User: The target is tRNA-specific adenosine deaminase: MDDQYFMKQALAEARKAFDAGEVPIGAVVVLNGRIIGRGYNQVEMLNDCTAHAEMIALTAAFNTLSSKYLMDATLYVTVEPCLMCAGALYWSKIGRIVYAAPDDKNSYRRATGATSPFHPKTKLEEGPGKEESLTLMKSFFSSRRK

The starting binder is: GKKKKKISLRMLRNMYFLADLLKRLKIPKKKAVKIFREFKEEALKSAKKNGMDTKDAEKYFKKLEKKLKS

The two are predicted to dock like this:
């Protein structure tokens, strides 16, 4: 299975967030071709402004593996991570991060510019699913800004 | 009466990760503190809106912020 398949799974998580009235961001963590953690944004549901999709998926992955490091795993996330999530991803030593849509306003790049906040061995890549991710985000915020 | 919920250990951990990253990025201390305060203020505002007890978290976030200034 490839990046397209796993990003579609992250987008399915994002749709769960959308349906729950949450910012529609989803994530999956994959190791050896298997999803070992899933998450979608649950800020309102958990009363926790840090309960982002990436954080939920990472916690699930650690529980699955009983491991503190994810060096061989890939995170697929529908939107480029914010700085807080980048901090957690650094500590996890995640091997790859693949995002569908950039976020010029809220991503880690607001603080770092071109400098990477990730572990030196972590690979960050733009992946498939950009238009679907952007459509979900635009639809969510358009309905809320009235 | 029933006591208010406290801010979760998960949220405290995630704010720790943010502060740690800001310290390591070698960006100007004023910028690091400003970014941390933005996340802190949003976290506390959300928690208070939901009726949570924020006193211990406020103390902890203040300690993290002080370390960024030093």
């Amino acid at each position: 299975m490839d990046d397209q398949y796993f990003m579609k799974q992250a987008l399915a998580e994002a749709r769960k967030a959308f349906d729950a009235g949450e910012v529609p961001i989803g994530a999956v963590v994959v190791l050896n071709g298997r999803i070992i953690g899933r998450g979608y944004n649950q800020v309102e549901m958990l009363n926790d402004c840090t309960a982002h999709a990436e954080m939920i998926a990472l916690t699930a992955a650690f529980n699955t593996l009983s491991s503190k490091y994810l060096m061989d795993a890939t995170l697929y996330v529908t939107v480029e991570p914010c700085l807080m999530c980048a901090g957690a991803l650094y500590w996890s030593k995640i091997g790859r991060i693949v995002y569908a849509a950039p976020d010029d306003k809220n991503s880690y790049r607001r603080a770092t510019g071109a400098t990477s906040p990730f572990h030196p061995k972590t690979k960050l890549e733009e992946g498939p699913g950009k238009e679907e991710s952007l459509t979900l985000m635009k639809s969510f915020f358009s309905s809320r800004r009235k | 009466g029933k006591k208010k919920k406290k801010i979760s250990l998960r949220m405290l951990r995630n704010m720790y990760f943010l502060a740690d990253l800001l310290k390591r990025l070698k960006i100007p201390k004023k910028k690091a503190v400003k970014i941390f305060r933005e996340f802190k203020e949003e976290a506390l505002k959300s928690a208070k809106k939901n009726g949570m007890d924020t006193k211990d978290a406020e103390k902890y976030f203040k300690k993290l912020e002080k370390k960024l200034k030093s």

Advisor: All structures and changes in binding discussed here come from prediction, not measurement.

User: Round 1 puts Y16P and E38L into the binder. Y16 has no stable contact with the target, while E38 forms a salt bridge with target R110. Does the pair weaken the interaction?

Advisor: Yes, it is predicted to weaken it, so the starting design remains the incumbent, the best so far. No reliable bound arrangement emerges. Proline may disrupt the binder's first helix, and leucine cannot form the salt bridge, but their effects can't be separated.

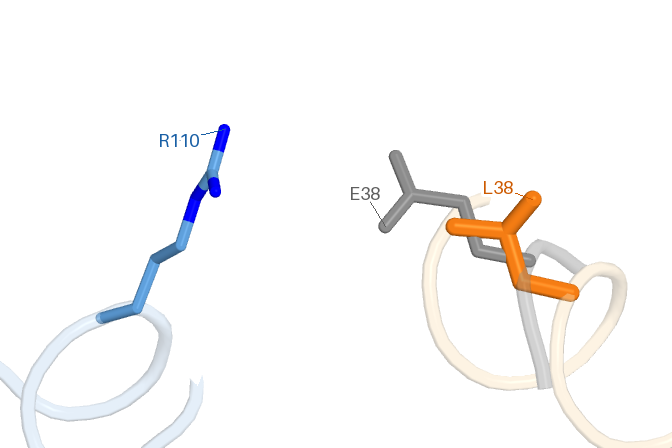
E38L near target R110, with the old side chain gray, the new one orange and the target's residues blue. Each close-up shows one of several predicted models, with close polar atoms joined by dashes; the discussion ignores those that don't recur across predictions.

User: Binder N14, in the first helix, hydrogen-bonds to target T50 and packs against T50, M55 and M84. What does N14S do to the strength of the complex?

Advisor: Strengthens it, in the prediction, and N14S is carried forward. Serine loses the hydrogen bond but still touches T50 and M84. Binder S8, R10 and M11 gain contacts with target D48, A51 and T50, respectively, so the smaller side chain may let the helix settle closer.

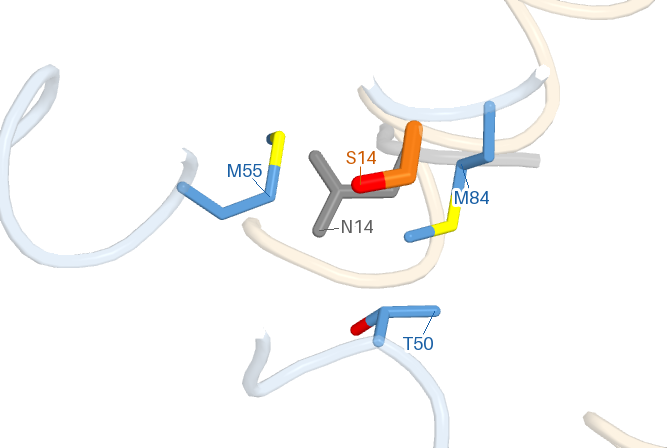
N14S with target T50, M55 and M84.

User: Next come L21Q and E38V. L21 rests on target L83, A86, G87 and P117; E38 now has no lasting contact. Characterise their effect on binding.

Advisor: Unfavourable: predicted binding suffers, and both are dropped. Q21 hydrogen-bonds to the target backbone at A86 and P117, while V38 stays out of contact. Those bonds may not repay burying a polar amide in a greasy patch, though valine could also strain the second helix.

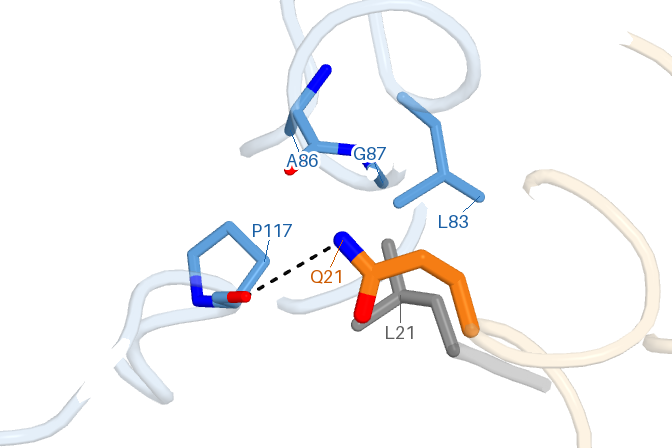
L21Q with target L83, A86, G87 and P117.

User: Binder R24 lies against target Y90, and binder E42 against target C49. Are R24M and E42Y a help, a hindrance or neither?

Advisor: A predicted hindrance, so the incumbent stays. The binder has no dependable placement, leaving no contacts to interpret. Both substitutions trade a charge for a more hydrophobic group, and either could be responsible.

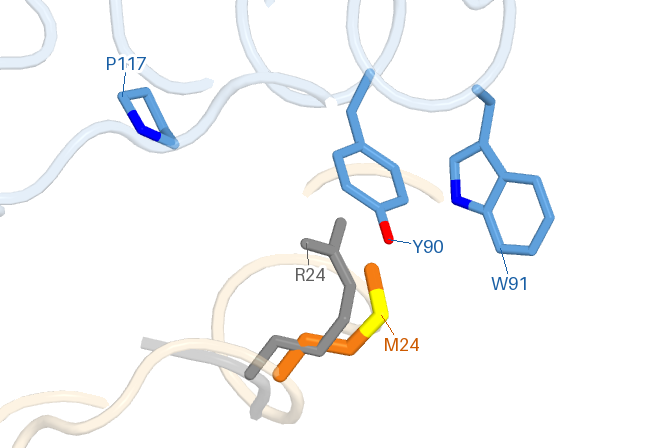
R24M with target Y90, W91 and P117.

User: Round 5 combines Y16F, F17Y and L21A. Y16 lacks a stable contact, F17 packs against target G87, A88 and W91, and L21 covers target L83, A86, G87 and P117. True or false: these favor binding relative to the incumbent.

Advisor: True, by a large predicted margin, and all three are kept. F16 grazes W91, Y17 additionally reaches target M55, and A21 touches only L83. Binder R24 gains a hydrogen bond to the backbone of target P117. A smaller residue 21 may let the ring at 17 seat better, but no single substitution can take the credit.

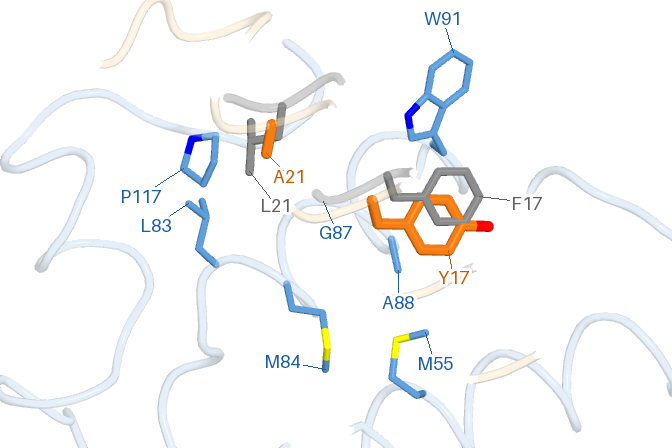
F17Y and L21A with target M55, L83, M84, G87, A88, W91 and P117.

User: Binder S8 hydrogen-bonds to target D48, Y17 spans target M55, G87, A88 and W91, and R24 holds target Y90 and P117. Say whether S8R, Y17N and R24E raise binding.

Advisor: They don't; they lower predicted binding sharply and are discarded. No convincing complex forms in the model. Removing the ring at 17 and reversing the charge at 24 are both plausible causes, and S8R may contribute.

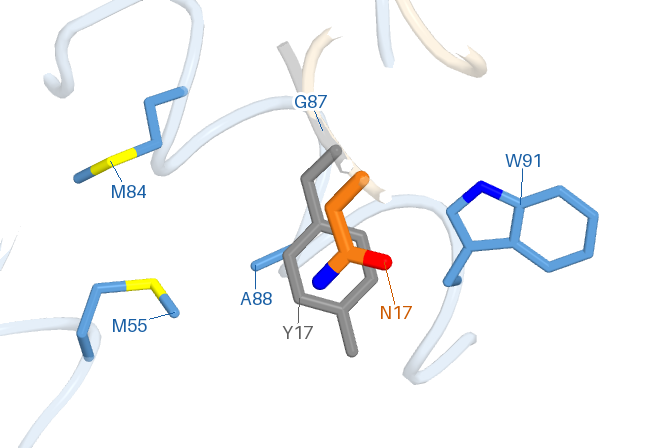
Y17N with target M55, M84, G87, A88 and W91.

User: Binder K49, in the second helix, makes no persistent target contact. Does K49L weaken the interaction?

Advisor: No, the predicted interaction is essentially unaffected, and the incumbent keeps K49. Leucine finds no lasting partner either, which probably explains the indifference.

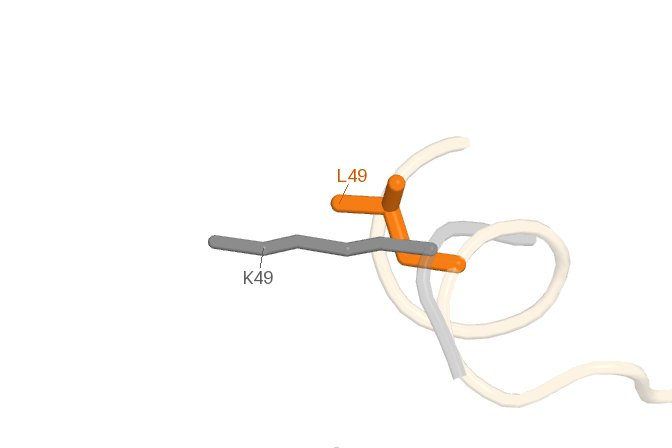
K49L, with no target residue near enough to draw.

User: Binder L18 packs against target L83 and M84. What does L18F do to the strength of the complex?

Advisor: It is predicted to weaken it, so leucine stays. Phenylalanine touches the same two residues, but binder K31 and I35 lose target A111, and binder I27 loses target T112. Although other contacts appear, the bulkier ring seems to shift the binder into a poorer fit.

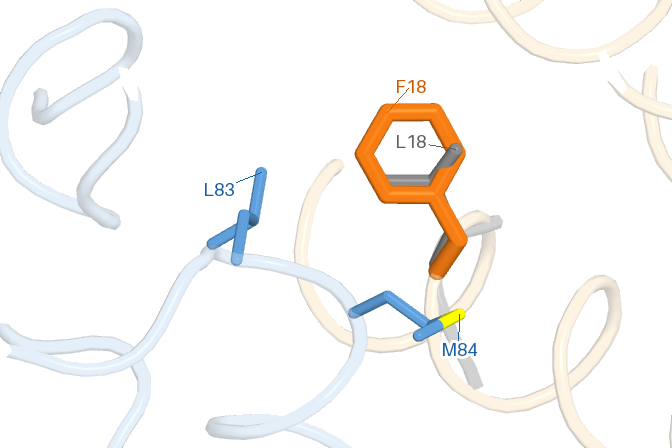
L18F with target L83 and M84.

User: Binder I27, in the loop after the first helix, touches target A111 and T112. Characterise the effect of I27F.

Advisor: Strongly unfavourable: computed binding suffers greatly, and I27 is retained. F27 keeps both partners, and only binder K31's contact with A111 disappears. The loop may lack room for a ring, but the contacts don't explain so large a drop.

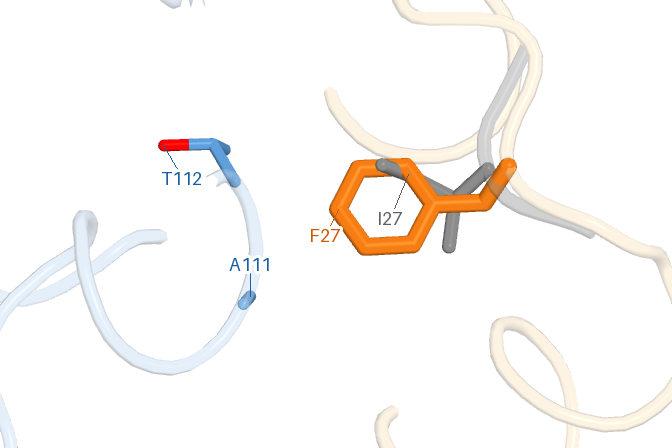
I27F with target A111 and T112.

User: Round 10 brings I7V and A43V. I7, in a loop, has no stable target contact, and A43, in the second helix, only brushes target C49. What is your verdict?

Advisor: A help, as modelled, and both join the incumbent. V7 stays out of contact, while V43 packs against C49. Binder R10 gains target T50 and M55, and binder F39 gains T50, though some contacts with target M84 and A111 fade. Valine plausibly fills a gap beside C49, but I7V may contribute too.

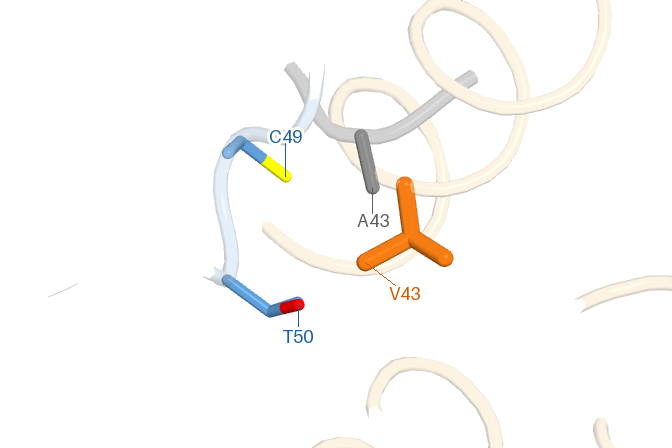
A43V with target C49 and T50.

User: Now Y17F, D20F and R24L. Y17 sits on target M55, G87, A88 and W91, D20 hydrogen-bonds to W91, and R24 packs against target Y90 and bonds to the P117 backbone. True or false: these favor binding.

Advisor: False; they are predicted to disfavor it heavily, and none is kept. F17 retains the same partners, F20 touches Y90 and W91, and L24 touches Y90 and P117. Both hydrogen bonds vanish, suggesting that hydrophobic packing cannot replace them here.

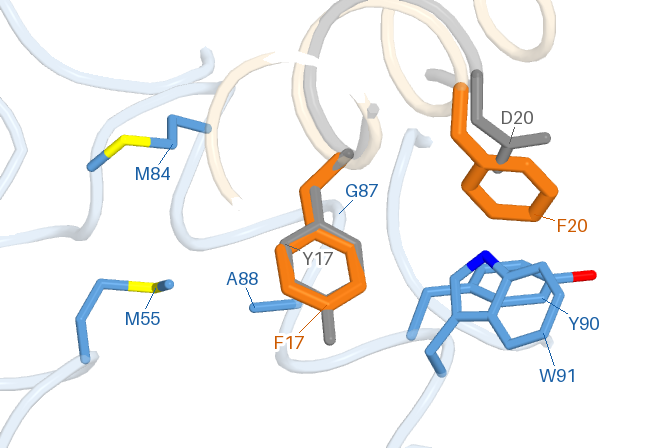
Y17F and D20F with target M55, M84, G87, A88, Y90 and W91.

User: R24 has those same contacts, while binder K31 skims target R110 and A111, and binder I35 skims A111. Say whether R24Y, K31R and I35L raise binding.

Advisor: They don't; predicted binding falls steeply, and the incumbent stands. R31 hydrogen-bonds to the R110 backbone and L35 packs against A111, but Y24 keeps only Y90. The lost bond to P117 is a suspect, though not isolated.

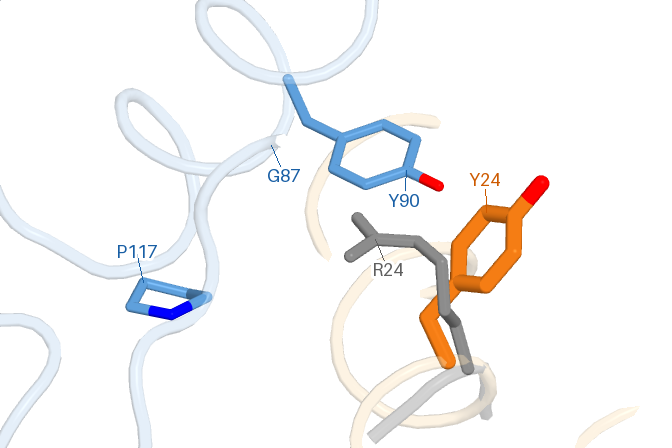
R24Y with target G87, Y90 and P117.

User: Round 13 is R24H alone, replacing the arginine that contacts target Y90 and P117. Does it weaken the interaction?

Advisor: Yes, greatly, according to the prediction, so R24 stays. Histidine still touches Y90 but loses the bond to P117, and a restored salt bridge between binder E38 and target R110 doesn't compensate. Arginine probably suits this site because its long chain can lie along the ring while its tip donates a hydrogen bond to the backbone.

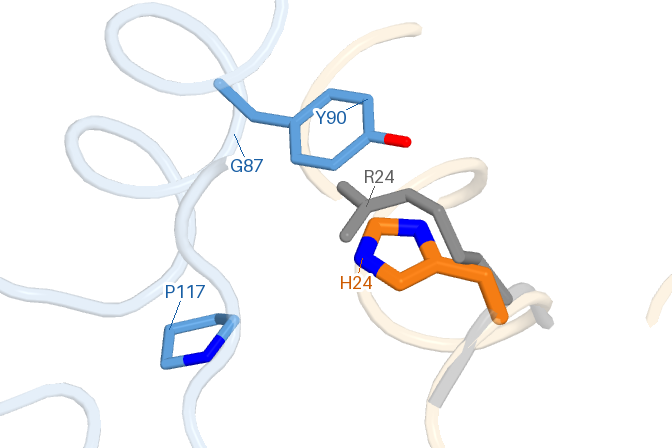
R24H with target G87, Y90 and P117.

User: Binder E42 rests against target C49. What does E42D do to the strength of the complex?

Advisor: Nothing notable is predicted, and E42 remains. Aspartate preserves both the charge and the contact, so the extra length seems unnecessary.

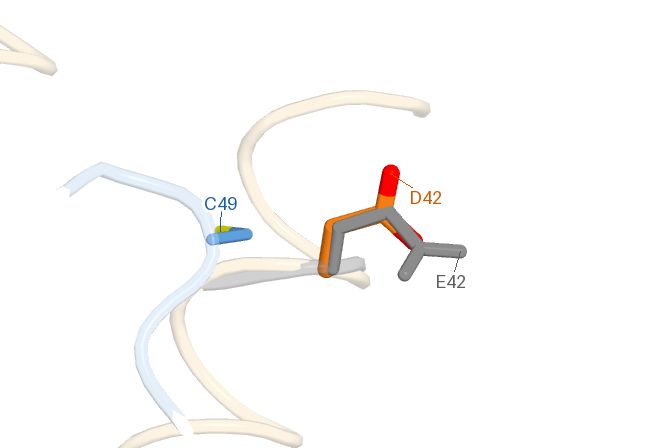
E42D with target C49.

User: Neither binder K4, in the opening loop, nor L9, in the first helix, has a lasting target contact. Characterise the effect of K4P with L9A.

Advisor: Neutral: modelled binding is about the same, and neither is adopted. Both new residues stay off the interface, and a loop presumably accepts proline more readily than a helix would.

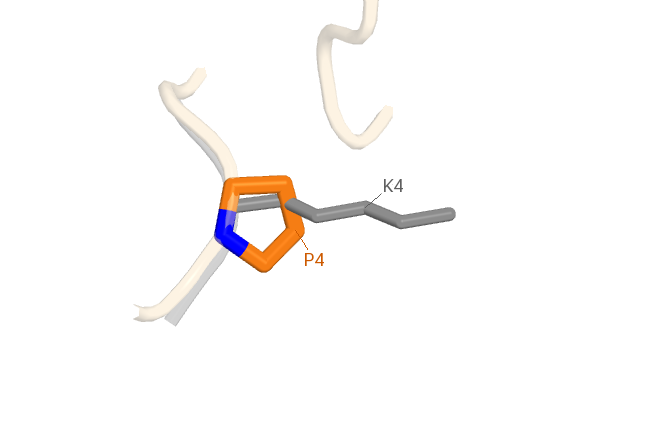
K4P, with no target residue within drawing range.

User: Next are L9K, M11I and D56E. M11 packs against target D48; L9 and D56, the latter in the third helix, lack stable contacts. Help, hindrance or neither?

Advisor: A hindrance to predicted binding, so all are dropped. I11 still touches D48, and K9 and E56 find no partners. Despite gains elsewhere, binder R10 loses target T50, A51 and M55. Changing both its neighbours may unsettle it.

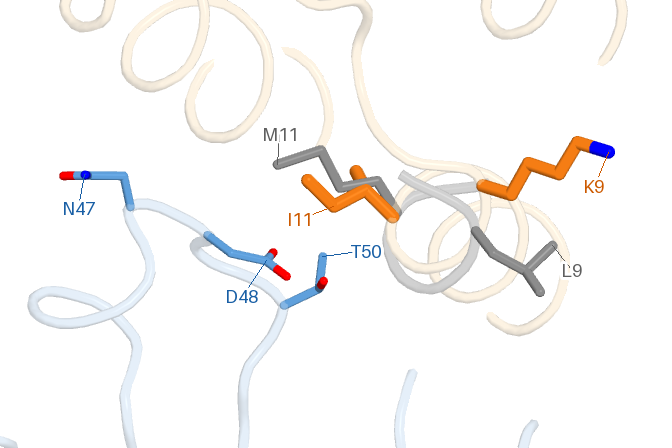
M11I and L9K with target N47, D48 and T50.

User: Round 17 makes F16Y, Y17F and D56E. F16 now packs against target W91, Y17 against target M55, G87, A88 and W91, and D56 has no steady partner. True or false: these favor binding.

Advisor: False; they are expected to disfavor it, and the incumbent holds. Both rings keep their partners and E56 gains none, while binder R10 loses M55. The hydroxyl's placement may matter, but the contacts say little, and D56E clouds the comparison.

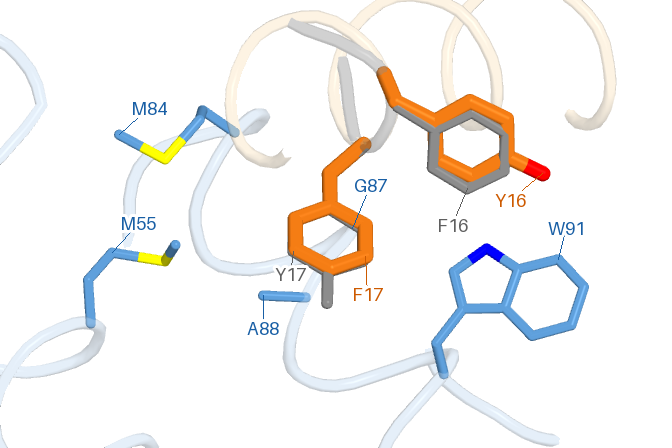
Y17F and F16Y with target M55, M84, G87, A88 and W91.

User: Binder R10 forms a salt bridge with target D48 and packs against target T50, A51 and M55. Binder L18 and A21 both touch target L83. Say whether R10H, L18I and A21I raise binding.

Advisor: They don't; predicted binding is flat, so nothing is carried forward. H10 makes only a hydrogen bond to D48, I18 moves to target M84, and I21 adds target A86, G87 and P117. Extra packing at 21 may offset losses at 10.

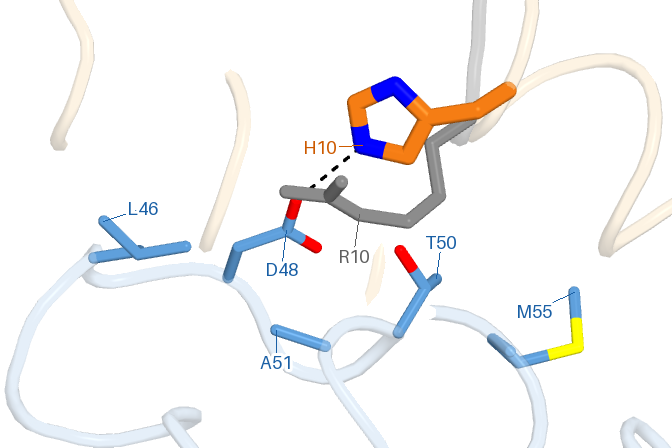
R10H with target L46, D48, T50, A51 and M55.

User: Binder S14 touches target T50 and M84, Y17 covers target M55, G87, A88 and W91, and R24 engages target Y90 and P117. Do S14D, Y17K and R24W weaken the interaction?

Advisor: Yes, the predicted weakening is severe, and all are rejected. No trustworthy binding mode emerges. Charges at 14 and 17 would face a largely nonpolar surface, and tryptophan lacks arginine's flexible reach, so any of them could contribute.

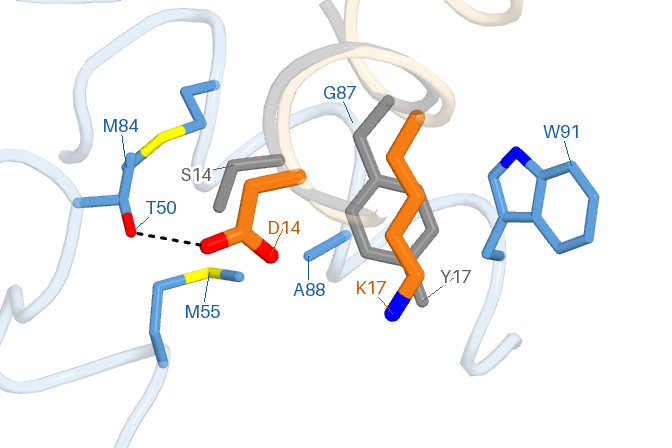
Y17K and S14D with target T50, M55, M84, G87, A88 and W91.

User: Which design is best overall?

Advisor: The incumbent from round 10, carrying I7V, N14S, Y16F, F17Y, L21A and A43V. It has a confidently modelled interface and is predicted to bind far better than the start: GKKKKKVSLRMLRSMFYLADALKRLKIPKKKAVKIFREFKEEVLKSAKKNGMDTKDAEKYFKKLEKKLKS

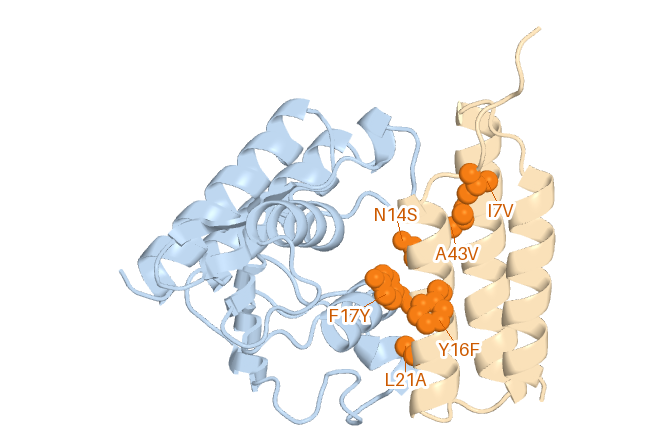
The whole final complex, with the target pale blue, the binder pale orange and side chains that differ from the start as orange spheres.

User: What does this target want from a binder?

Advisor: The predictions favor an interface carried mainly by the binder's first helix. That means a small serine at 14 against target T50 and M84, an aromatic at 17, preferably tyrosine, across target M55, G87, A88 and W91, and arginine at 24 reaching target Y90 and the P117 backbone. Aliphatic residues at 18 and 21 cover target L83, with alanine sufficient at 21.

In support, binder F16 and D20 meet target W91, binder V43 meets target C49, and binder R10 pairs with target D48, although R10 appears replaceable alongside other changes.

The predictions disfavor phenylalanine at 18 or 27 and the loss of R24. On weaker evidence, from combined substitutions, they also argue against proline at 16, charge at 14 or 17, glutamine at 21 and a hydrophobic replacement for D20.